The target is Polycomb group RING finger protein 5-B-like, from Euteleostomi, possibly a single domain of it. Its binding site combines helical surfaces, bearing both hydrophobic and charged side chains, with neighbouring strands and loops.

Target sequence: MTSPRKHLVKDFNHFITCYVCKGYLIKPTTVTECLHTFCKSCIVQHFEDSNDCPKCGIQVHETNPREMLRLDNTLEEIIFKLVPGLREKEQQQEIEFWRSRKWKENGEGTLSVLVYP

Starting binder, an 80-residue minibinder: DEEEQKQLIHFLSVAVEVLLGRAKGYKKNKKIRKLAKELKKNFKKYMKNLKDPKISNKIAKIIFKLHFEIRKELLKAENQ

Predicted complex (target, then binder):
Amino acid sequence: MTSPRKHLVKDFNHFITCYVCKGYLIKPTTVTECLHTFCKSCIVQHFEDSNDCPKCGIQVHETNPREMLRLDNTLEEIIFKLVPGLREKEQQQEIEFWRSRKWKENGEGTLSVLVYP
Amino acid sequence: DEEEQKQLIHFLSVAVEVLLGRAKGYKKNKKIRKLAKELKKNFKKYMKNLKDPKISNKIAKIIFKLHFEIRKELLKAENQ
């Protein structure tokens, strides 16, 4: 006798988990061509080196795959309600992400980044 | 086991709550209305018999279908 409850829990965990980072989806972002969903930061970083979906391998766009990304705000709300504290973790990771990009975009050479998570 | 059952009840309850709330914004979409009505009916049955795997499987399928249909509506609005 199979354990249908274990299979369902596993399916739901995959539903809220990013294939790239293996963590909970943060800003769940869907690739419109294949409907696979990843953390926004994960898929944006992946598209720096590839035009293909990280999960199924189809070519998302010939030159600019980021145009084929859409936020799934319904899934985001489900995950926030399931995982207490995730909204706070997302805010911290976003601060660190933008701090790194703003530093790089501004071209300033001073590195005194004291990030205390 | 008991921990897995608690996790499943929690996930289904949250997903049902969010999806039924979002479905109210798409009253003109017949497929979304049908899926939402079916989800509500089966969730009531689930709460009466938490150990029936046929009911929880059916609810999970409806959840994934309803989420998919709502996502399609959002994608149509952004691309139109």

All structures and changes in binding described here come from computation, not from experiment. Each variant is made from, and compared with, the template, meaning the best design so far. Mutations are always in the binder, and target residues are identified as such.

## Variant 1

In the binder's first helix, Gln7 grazes target Val9, Leu12 rests on target Phe12, and Glu17 pairs with target Lys81. In its third helix, Arg71 forms a salt bridge with target Asp72 and hydrogen bonds to target Thr37 and the Leu35 backbone. What do p.Gln7Phe, p.Leu12Phe, p.Glu17Leu and p.Arg71Phe do together?

Predicted affinity decreases. Phe71 lies against the same patch but cannot make arginine's polar bonds, and Leu17 has no steady partner. Losing the salt bridges is a plausible cause.

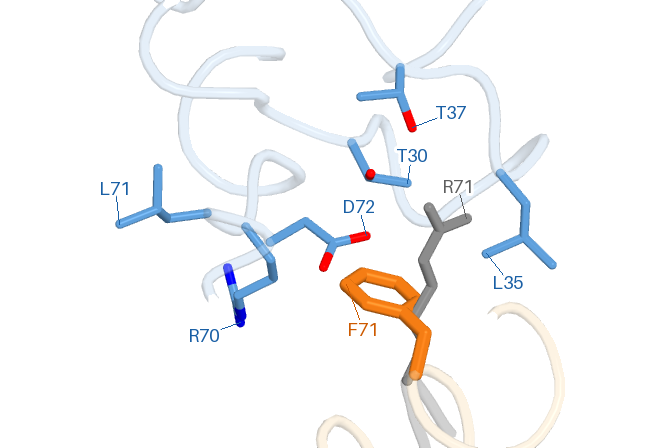
The p.Arg71Phe site with target Leu35, Thr37 and Asp72, showing the old side chain in gray, the new in orange and target residues in blue. Each close-up shows one of several predicted models, with close polar atoms joined by dashes; some don't hold up in repeat predictions, and the text doesn't count them.

## Variant 2

Val18 sits against target Glu77, Ile78 and Lys81, and Phe68 against target Leu35. Arg22 hydrogen-bonds to target Asn73 and Thr74 and pairs with Glu77. How does the binder fare with p.Val18Leu, p.Arg22Phe and p.Phe68Met?

It is predicted to bind much more weakly, and no reliable bound arrangement emerges. The likeliest liability is Phe22, which offers that polar patch neither charge nor side-chain hydrogen bonds.

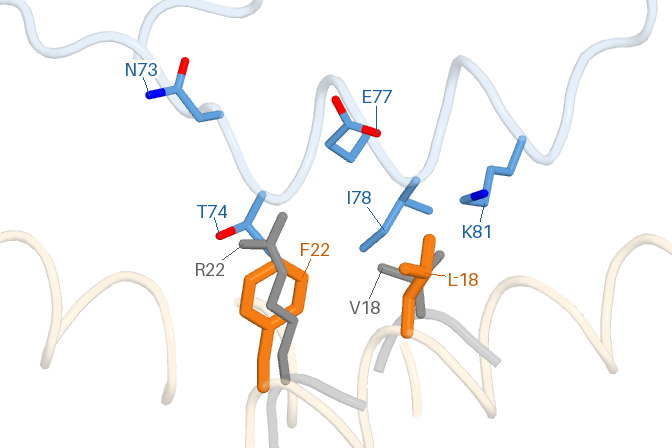
The p.Arg22Phe and p.Val18Leu sites with target Asn73, Thr74, Glu77 and Ile78.

## Variant 3

Gln5 touches target Arg5, Pro53 meets target Pro4, and Phe64 lies on target Phe12 and Phe15. What follows from p.Gln5Leu, p.Pro53Glu and p.Phe64Ile?

The combination is predicted to strengthen binding and becomes the template. Leu5 and Glu53 both contact target Arg5, while the smaller Ile64 still reaches both phenylalanines. An acid near arginine and a closer hydrophobic fit may each help, but their effects cannot be separated.

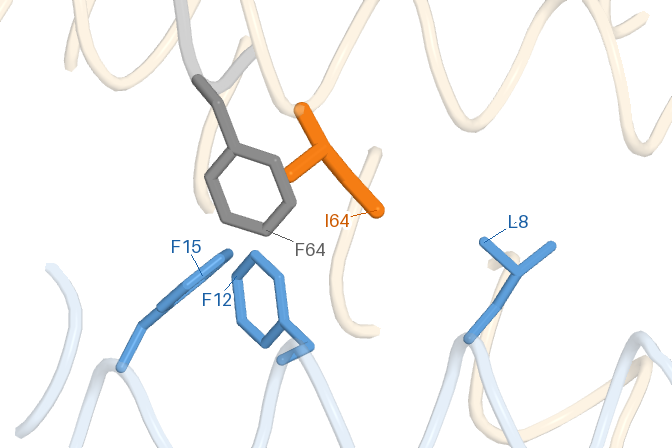
The p.Phe64Ile site with target Leu8, Phe12 and Phe15.

## Variant 4

In the new template, Arg71 pairs with target Asp72 and leans on target Thr74 and Leu75. The binder's own Leu75 touches target Thr30 and Asp72. Do p.Arg71Lys and p.Leu75Phe help or hurt?

This variant is predicted to bind more weakly. Phe75 spreads across target Thr30, Thr32, Leu35 and Arg70. Lys71 hydrogen-bonds to target Thr37 and the Leu35 backbone but lacks the Asp72 salt bridge, which may outweigh that broader packing.

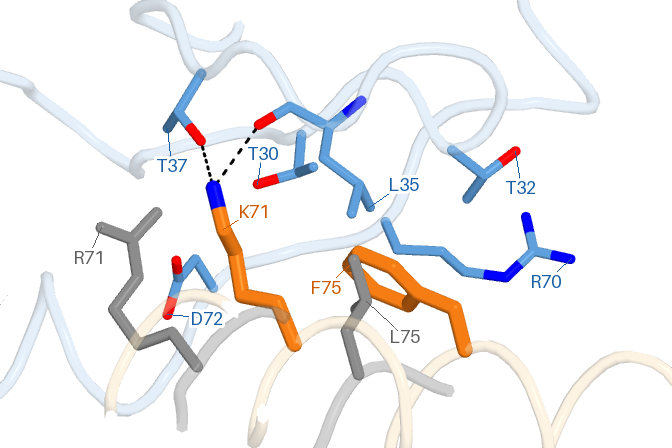
The p.Arg71Lys and p.Leu75Phe sites near target Thr30, Leu35 and Asp72, with the old binder overlaid on the new pose.

## Variant 5

Glu4 lies against target Arg5 and Lys6. What happens when p.Glu4Asp joins p.Arg71Lys and p.Leu75Phe, which replace the residues beside target Asp72?

Predicted affinity decreases relative to the template. Asp4 finds no lasting contact, and Lys71 again makes hydrogen bonds without the salt bridge. Positive charge alone may not be enough at position 71.

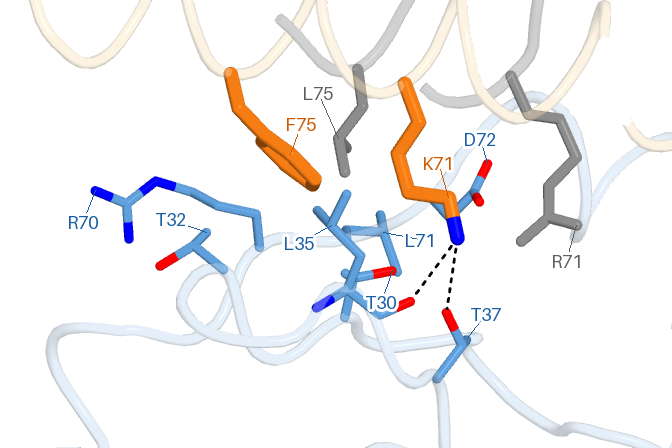
The p.Arg71Lys and p.Leu75Phe sites with target Leu35, Thr37, Arg70 and Asp72.

## Variant 6

Phe11 contacts target Val9, Phe12 and Leu82, Lys61 contacts target Leu8, and Leu75 contacts target Thr30 and Asp72. What is the effect of p.Phe11Leu, p.Lys61Tyr and p.Leu75Asn?

They are predicted to weaken binding greatly. Leu11 loses target Val9, Tyr61 has no stable partner, and Asn75 only brushes target Thr32 and Leu35. Packing thins at every mutated position, which probably explains the drop.

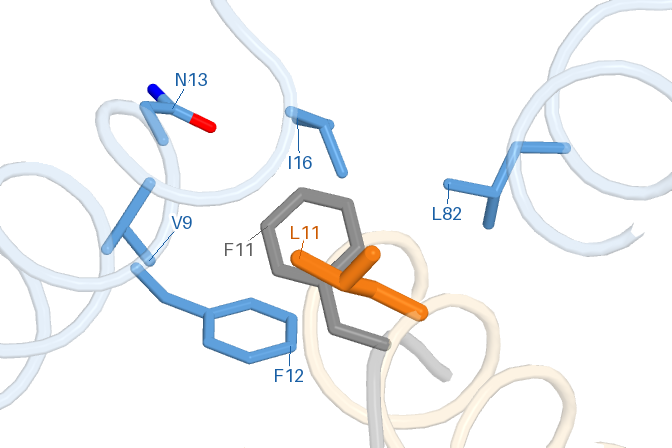
The p.Phe11Leu site with target Val9, Phe12 and Leu82.

## Variant 7

Ile64 rests on target Phe12 and Phe15. Ala15 only skims target Ile78, while Leu74 and Glu78 skim target Thr74. Where do p.Ala15Tyr, p.Ile64Val, p.Leu74His and p.Glu78Arg lead?

The binder is predicted to bind more weakly. Tyr15 packs against target Phe12 and Ile78, but Val64 loses that phenylalanine and His74 stays peripheral. Arg78 approaches target Arg70, so repulsion between like charges may contribute.

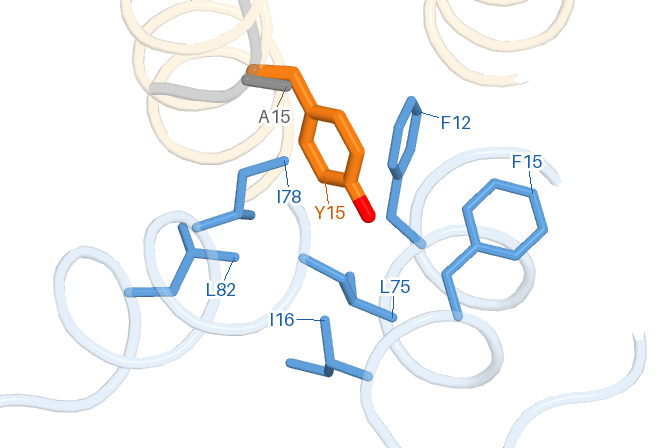
The p.Ala15Tyr site with target Phe12, Phe15 and Ile78.

## Variant 8

Leu12 has no steady contact in this template, whereas Arg71 pairs with target Asp72. How do p.Leu12Phe and p.Arg71Lys affect binding?

Predicted affinity falls. The binder's Phe12 gains no partner, and Lys71 bonds to target Thr30, Thr37 and the Leu35 backbone instead of Asp72. This recurring pattern suggests that arginine's longer reach and broad charged tip matter, although lysine is never tested alone.

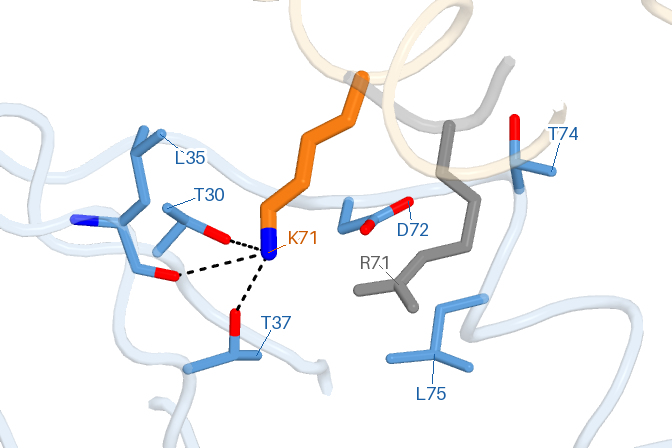
The p.Arg71Lys site with target Thr30, Leu35, Thr37 and Asp72.

## Variant 9

Leu5 rests on target Arg5, which Leu50 brushes from a binder loop, and Arg71 holds target Asp72. What comes of p.Leu5Ile, p.Leu50Ala and p.Arg71Met?

Predicted affinity decreases sharply. Ile5 keeps its contact and Ala50 makes a backbone hydrogen bond to target Arg5, but Met71 retains only target Leu75. Methionine is long and flexible yet uncharged, so the missing salt bridge is the leading suspect.

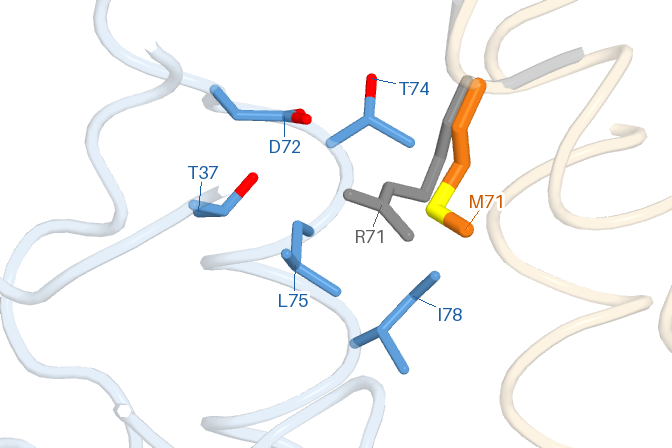
The p.Arg71Met site with target Asp72, Thr74 and Leu75.

## Variant 10

Gln7 touches target Val9, and His10 grazes target Lys81 and Leu82. Lys61 meets target Leu8, and Ile64 meets target Phe12 and Phe15. What do p.Gln7Phe, p.His10Asp, p.Lys61Thr and p.Ile64Leu bring?

They are predicted to weaken binding, and the binder shifts on the target. Phe7 and Thr61 lack steady contacts, Asp10 remains marginal, and Leu64 keeps only target Phe15. Looser packing along the target's N-terminal helix may be responsible.

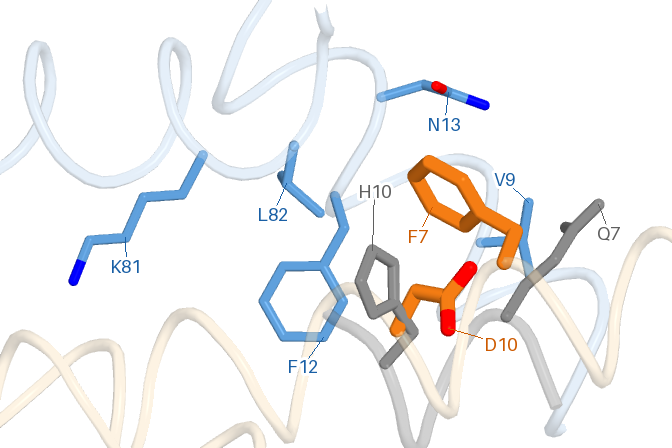
The p.Gln7Phe and p.His10Asp sites with target Val9, Lys81 and Leu82.

## Variant 11

Glu4 lies against target Arg5 and Lys6, and Phe11 against target Val9, Phe12 and Leu82. Which way do p.Glu4Asp and p.Phe11Gln move affinity?

Predicted affinity increases, and this variant becomes the template. Asp4 forms a salt bridge with target Lys6. Gln11 still touches target Val9 and Phe12, and adds hydrogen bonds to Asn13 and the Val9 backbone. An amide may suit this edge of the hydrophobic patch by combining packing with polar bonds, though Asp4 could share the credit.

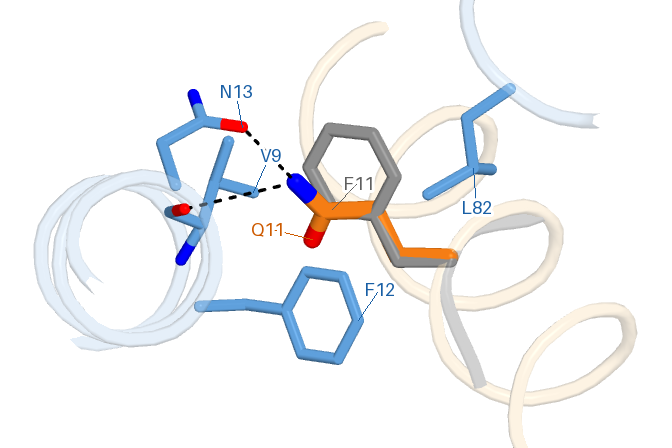
The p.Phe11Gln site with target Val9, Phe12 and Asn13.

## Variant 12

His10 touches target Leu82, His67 target Phe12 and Phe15, and Phe68 target Phe15. Leu75 lies on target Thr30, Arg70 and Asp72. What results from p.His10Tyr, p.His67Ile, p.Phe68Glu and p.Leu75Phe?

The variant is predicted to bind more tightly and is the next template. Tyr10 adds a hydrogen bond to the backbone of target Lys81, Ile67 gives the phenylalanines a nonpolar neighbour, and Glu68 maintains contact. Phe75 extends its coverage to target Thr32 and Leu35. It now accompanies arginine at position 71, which supports the idea that lysine held back variants 4 and 5.

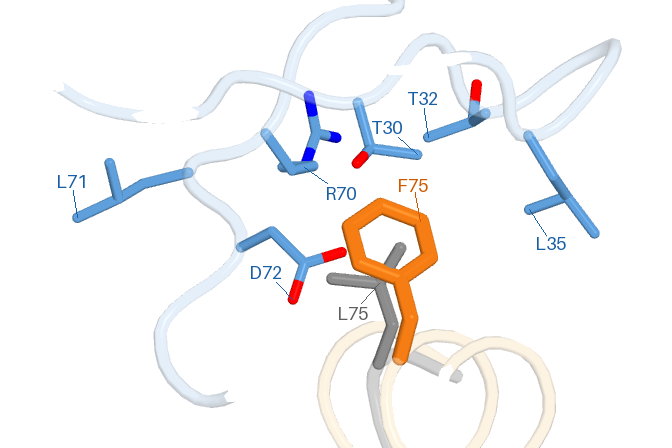
The p.Leu75Phe site with target Thr30, Thr32, Leu35, Arg70 and Asp72.

## Variant 13

Leu19 contacts target Ile78, and Leu50 skims target Arg5. Arg71 touches target Phe15 and bonds to Asp72 and the Leu35 backbone. How do p.Leu19Phe, p.Leu50Gln and p.Arg71Ile fare?

Predicted affinity drops steeply, with no dependable model of the complex. Isoleucine cannot supply arginine's polar bonds, a likely cause, though the bulkier Phe19 may also interfere.

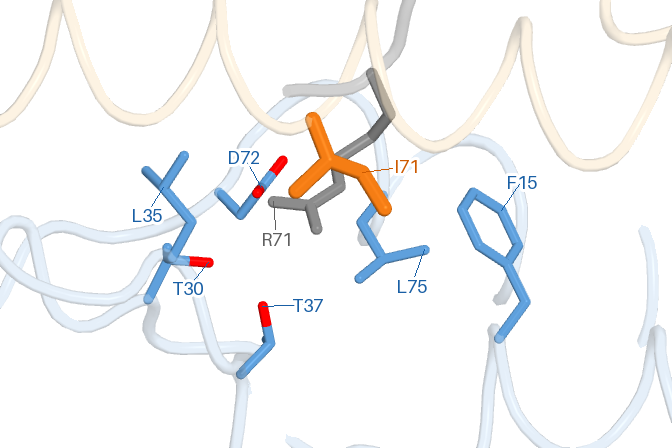
The p.Arg71Ile site near target Phe15, Leu35 and Asp72, with the variant overlaid on the template's pose.

## Variant 14

The binder's Leu8 contacts target Leu8 and Val9, Lys61 also meets target Leu8, and Phe75 covers the patch around target Thr30 and Leu35. What changes with p.Leu8Glu, p.Lys61Leu and p.Phe75His?

The binder is predicted to bind far more weakly. Leu61 keeps its partner, but Glu8 trades hydrophobic packing for a salt bridge with target Arg5, and His75 loses target Thr32 and Leu35. The new ion pair apparently cannot repay the lost nonpolar contact.

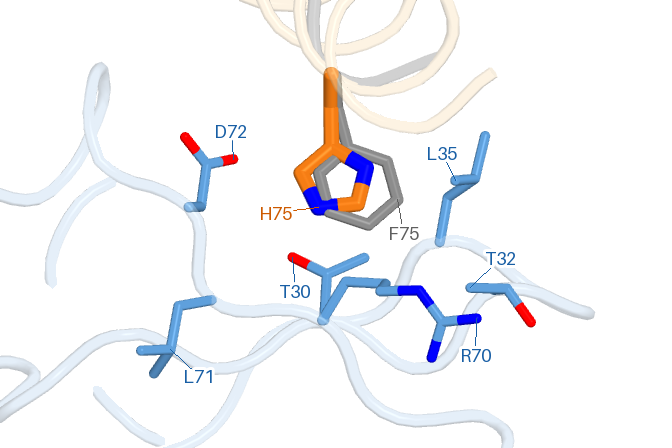
The p.Phe75His site with target Thr30, Thr32, Leu35 and Arg70.

## Variant 15

Leu8 touches target Leu8 and Val9, Ala15 target Phe12 and Ile78, and Val18 target Glu77, Ile78 and Lys81. Arg22 bonds to target Thr74 and Glu77. What is the net effect of p.Leu8Phe, p.Ala15Phe, p.Val18Gln and p.Arg22His?

They are predicted to weaken binding. Both new phenylalanines reach more of the target's hydrophobic surface, but Gln18 loses target Glu77, and His22 holds it by a hydrogen bond rather than a salt bridge. That exchange, or crowding by the rings, may outweigh the added packing.

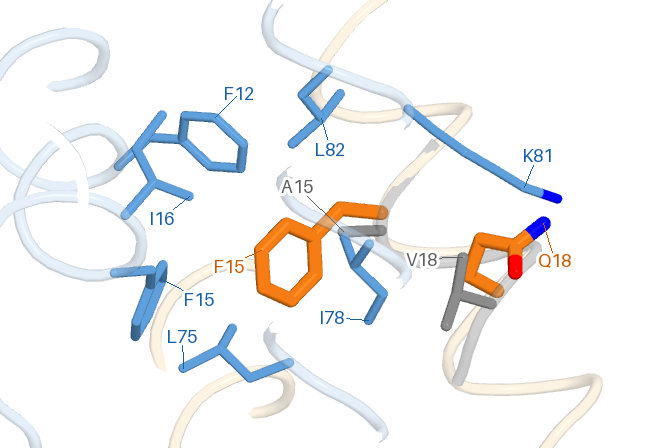
The p.Ala15Phe and p.Val18Gln sites with target Phe12, Phe15, Ile78 and Lys81.

## Variant 16

Leu19 rests on target Ile78, Ile64 on target Leu8, and Phe75 on a patch including target Leu35 and Asp72. What happens with p.Leu19Phe, p.Ile64Lys and p.Phe75Glu?

Predicted affinity decreases greatly, and the binder's placement is uncertain. Charges replace hydrophobic side chains at positions 64 and 75, probably spoiling the packing, and Glu75 could also repel target Asp72.

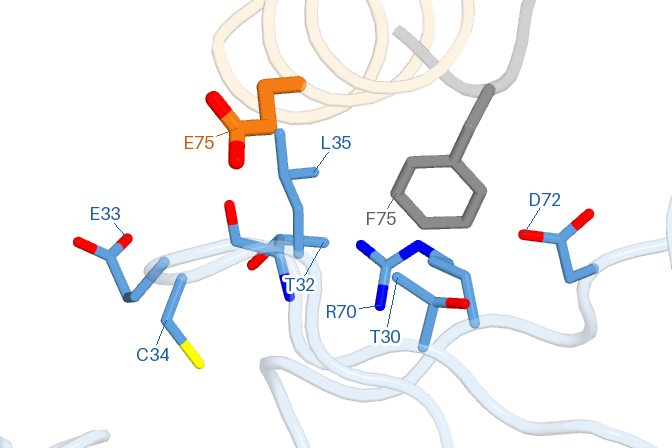
The p.Phe75Glu site near target Thr30, Leu35 and Asp72, with the variant overlaid on the template's pose.

## Variant 17

Leu5, Leu12 and Leu19 contact target Arg5, Phe12 and Ile78 respectively, while Arg22 bonds to target Thr74 and Glu77. How does binding respond to p.Leu5Met, p.Leu12Val, p.Leu19Ile and p.Arg22Ala?

It is predicted to weaken markedly, leaving no trustworthy pose. The leucine replacements stay hydrophobic, so suspicion falls mainly on Ala22, which is too short and nonpolar to take over from arginine.

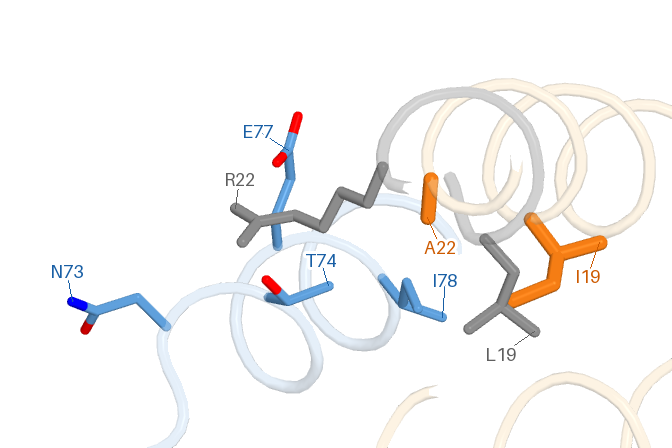
The p.Arg22Ala and p.Leu19Ile sites with target Thr74, Glu77 and Ile78.

## Variant 18

Leu5 touches target Arg5, Gln11 hydrogen-bonds to target Asn13, and Arg22 pairs with target Glu77. What do p.Leu5Phe, p.Gln11Ile and p.Arg22Asp do?

This variant is predicted to bind much more weakly and cannot be placed with confidence. Asp22 would set one acid against another, and Ile11 cannot hydrogen-bond through its side chain. Both may contribute.

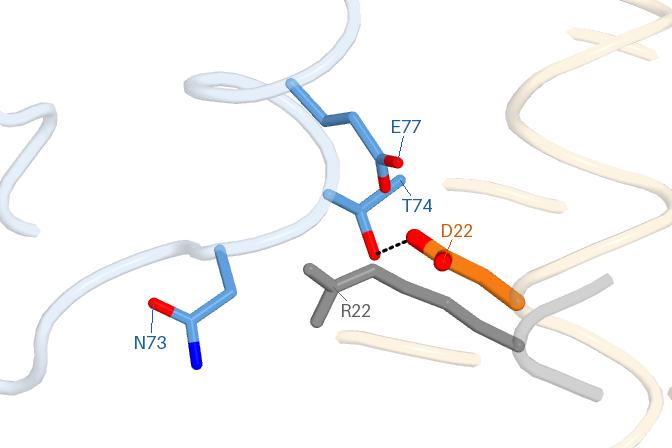
The p.Arg22Asp site with target Asn73, Thr74 and Glu77.

## Variant 19

Leu12 lies on target Phe12, Ile64 on target Leu8, and Lys76 on target Leu35. What follows from p.Leu12Glu, p.Ile64Ser and p.Lys76Gly?

Predicted affinity falls heavily, and no convincing complex emerges. Glutamate and serine are probably poor partners for these hydrophobic residues, and glycine may loosen the binder's third helix.

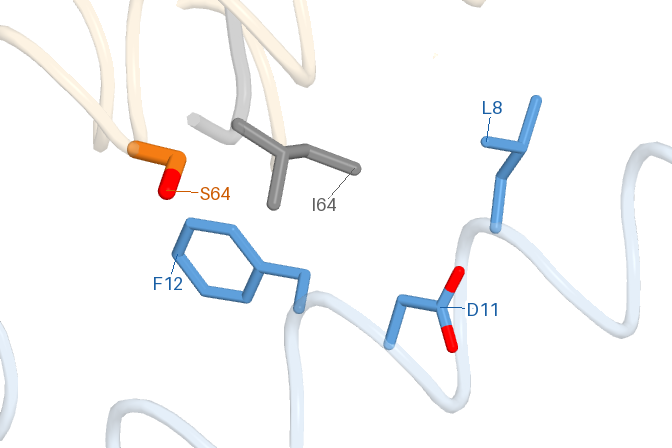
The p.Ile64Ser site near target Leu8, Asp11 and Phe12, with the variant overlaid on the template's pose.

## What the target asks of a binder

The best design overall is variant 12, which also carries the mutations of variants 3 and 11. It is predicted to bind far more tightly than the starting binder, with a confidently modelled interface.

Final sequence: DEEDLKQLIYQLSVAVEVLLGRAKGYKKNKKIRKLAKELKKNFKKYMKNLKDEKISNKIAKIIIKLIEEIRKELFKAENQ

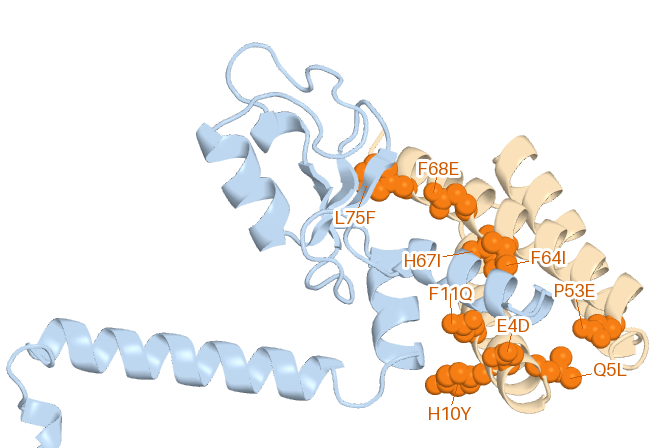
The final complex, with the target in pale blue, the binder in pale orange and side chains that differ from the start as orange spheres.

Because mutations come in groups, the preferences at single positions remain inferences. The predictions most consistently favor keeping two binder arginines: Arg22 for target Glu77 and Thr74, and Arg71 for target Asp72 and the Leu35 backbone. Every variant replacing either has lower predicted affinity, even with lysine at position 71.

Between them, the predictions favor modestly sized nonpolar residues (Leu8, Leu12, Ala15, Val18, Leu19, Ile64 and Ile67) against target Leu8, Val9, Phe12, Phe15 and Ile78. A broad hydrophobic ring, Phe75, suits the patch around target Thr30 and Leu35. At the rim, they favor Asp4 and Glu53 near target Lys6 and Arg5, Gln11 bonding to target Asn13, and Tyr10 bonding to the backbone of target Lys81.

They argue against polar or charged replacements at binder positions 8, 12, 64 and 75, against like charges facing each other, and against adding aromatic bulk at the expense of the arginines' salt bridges.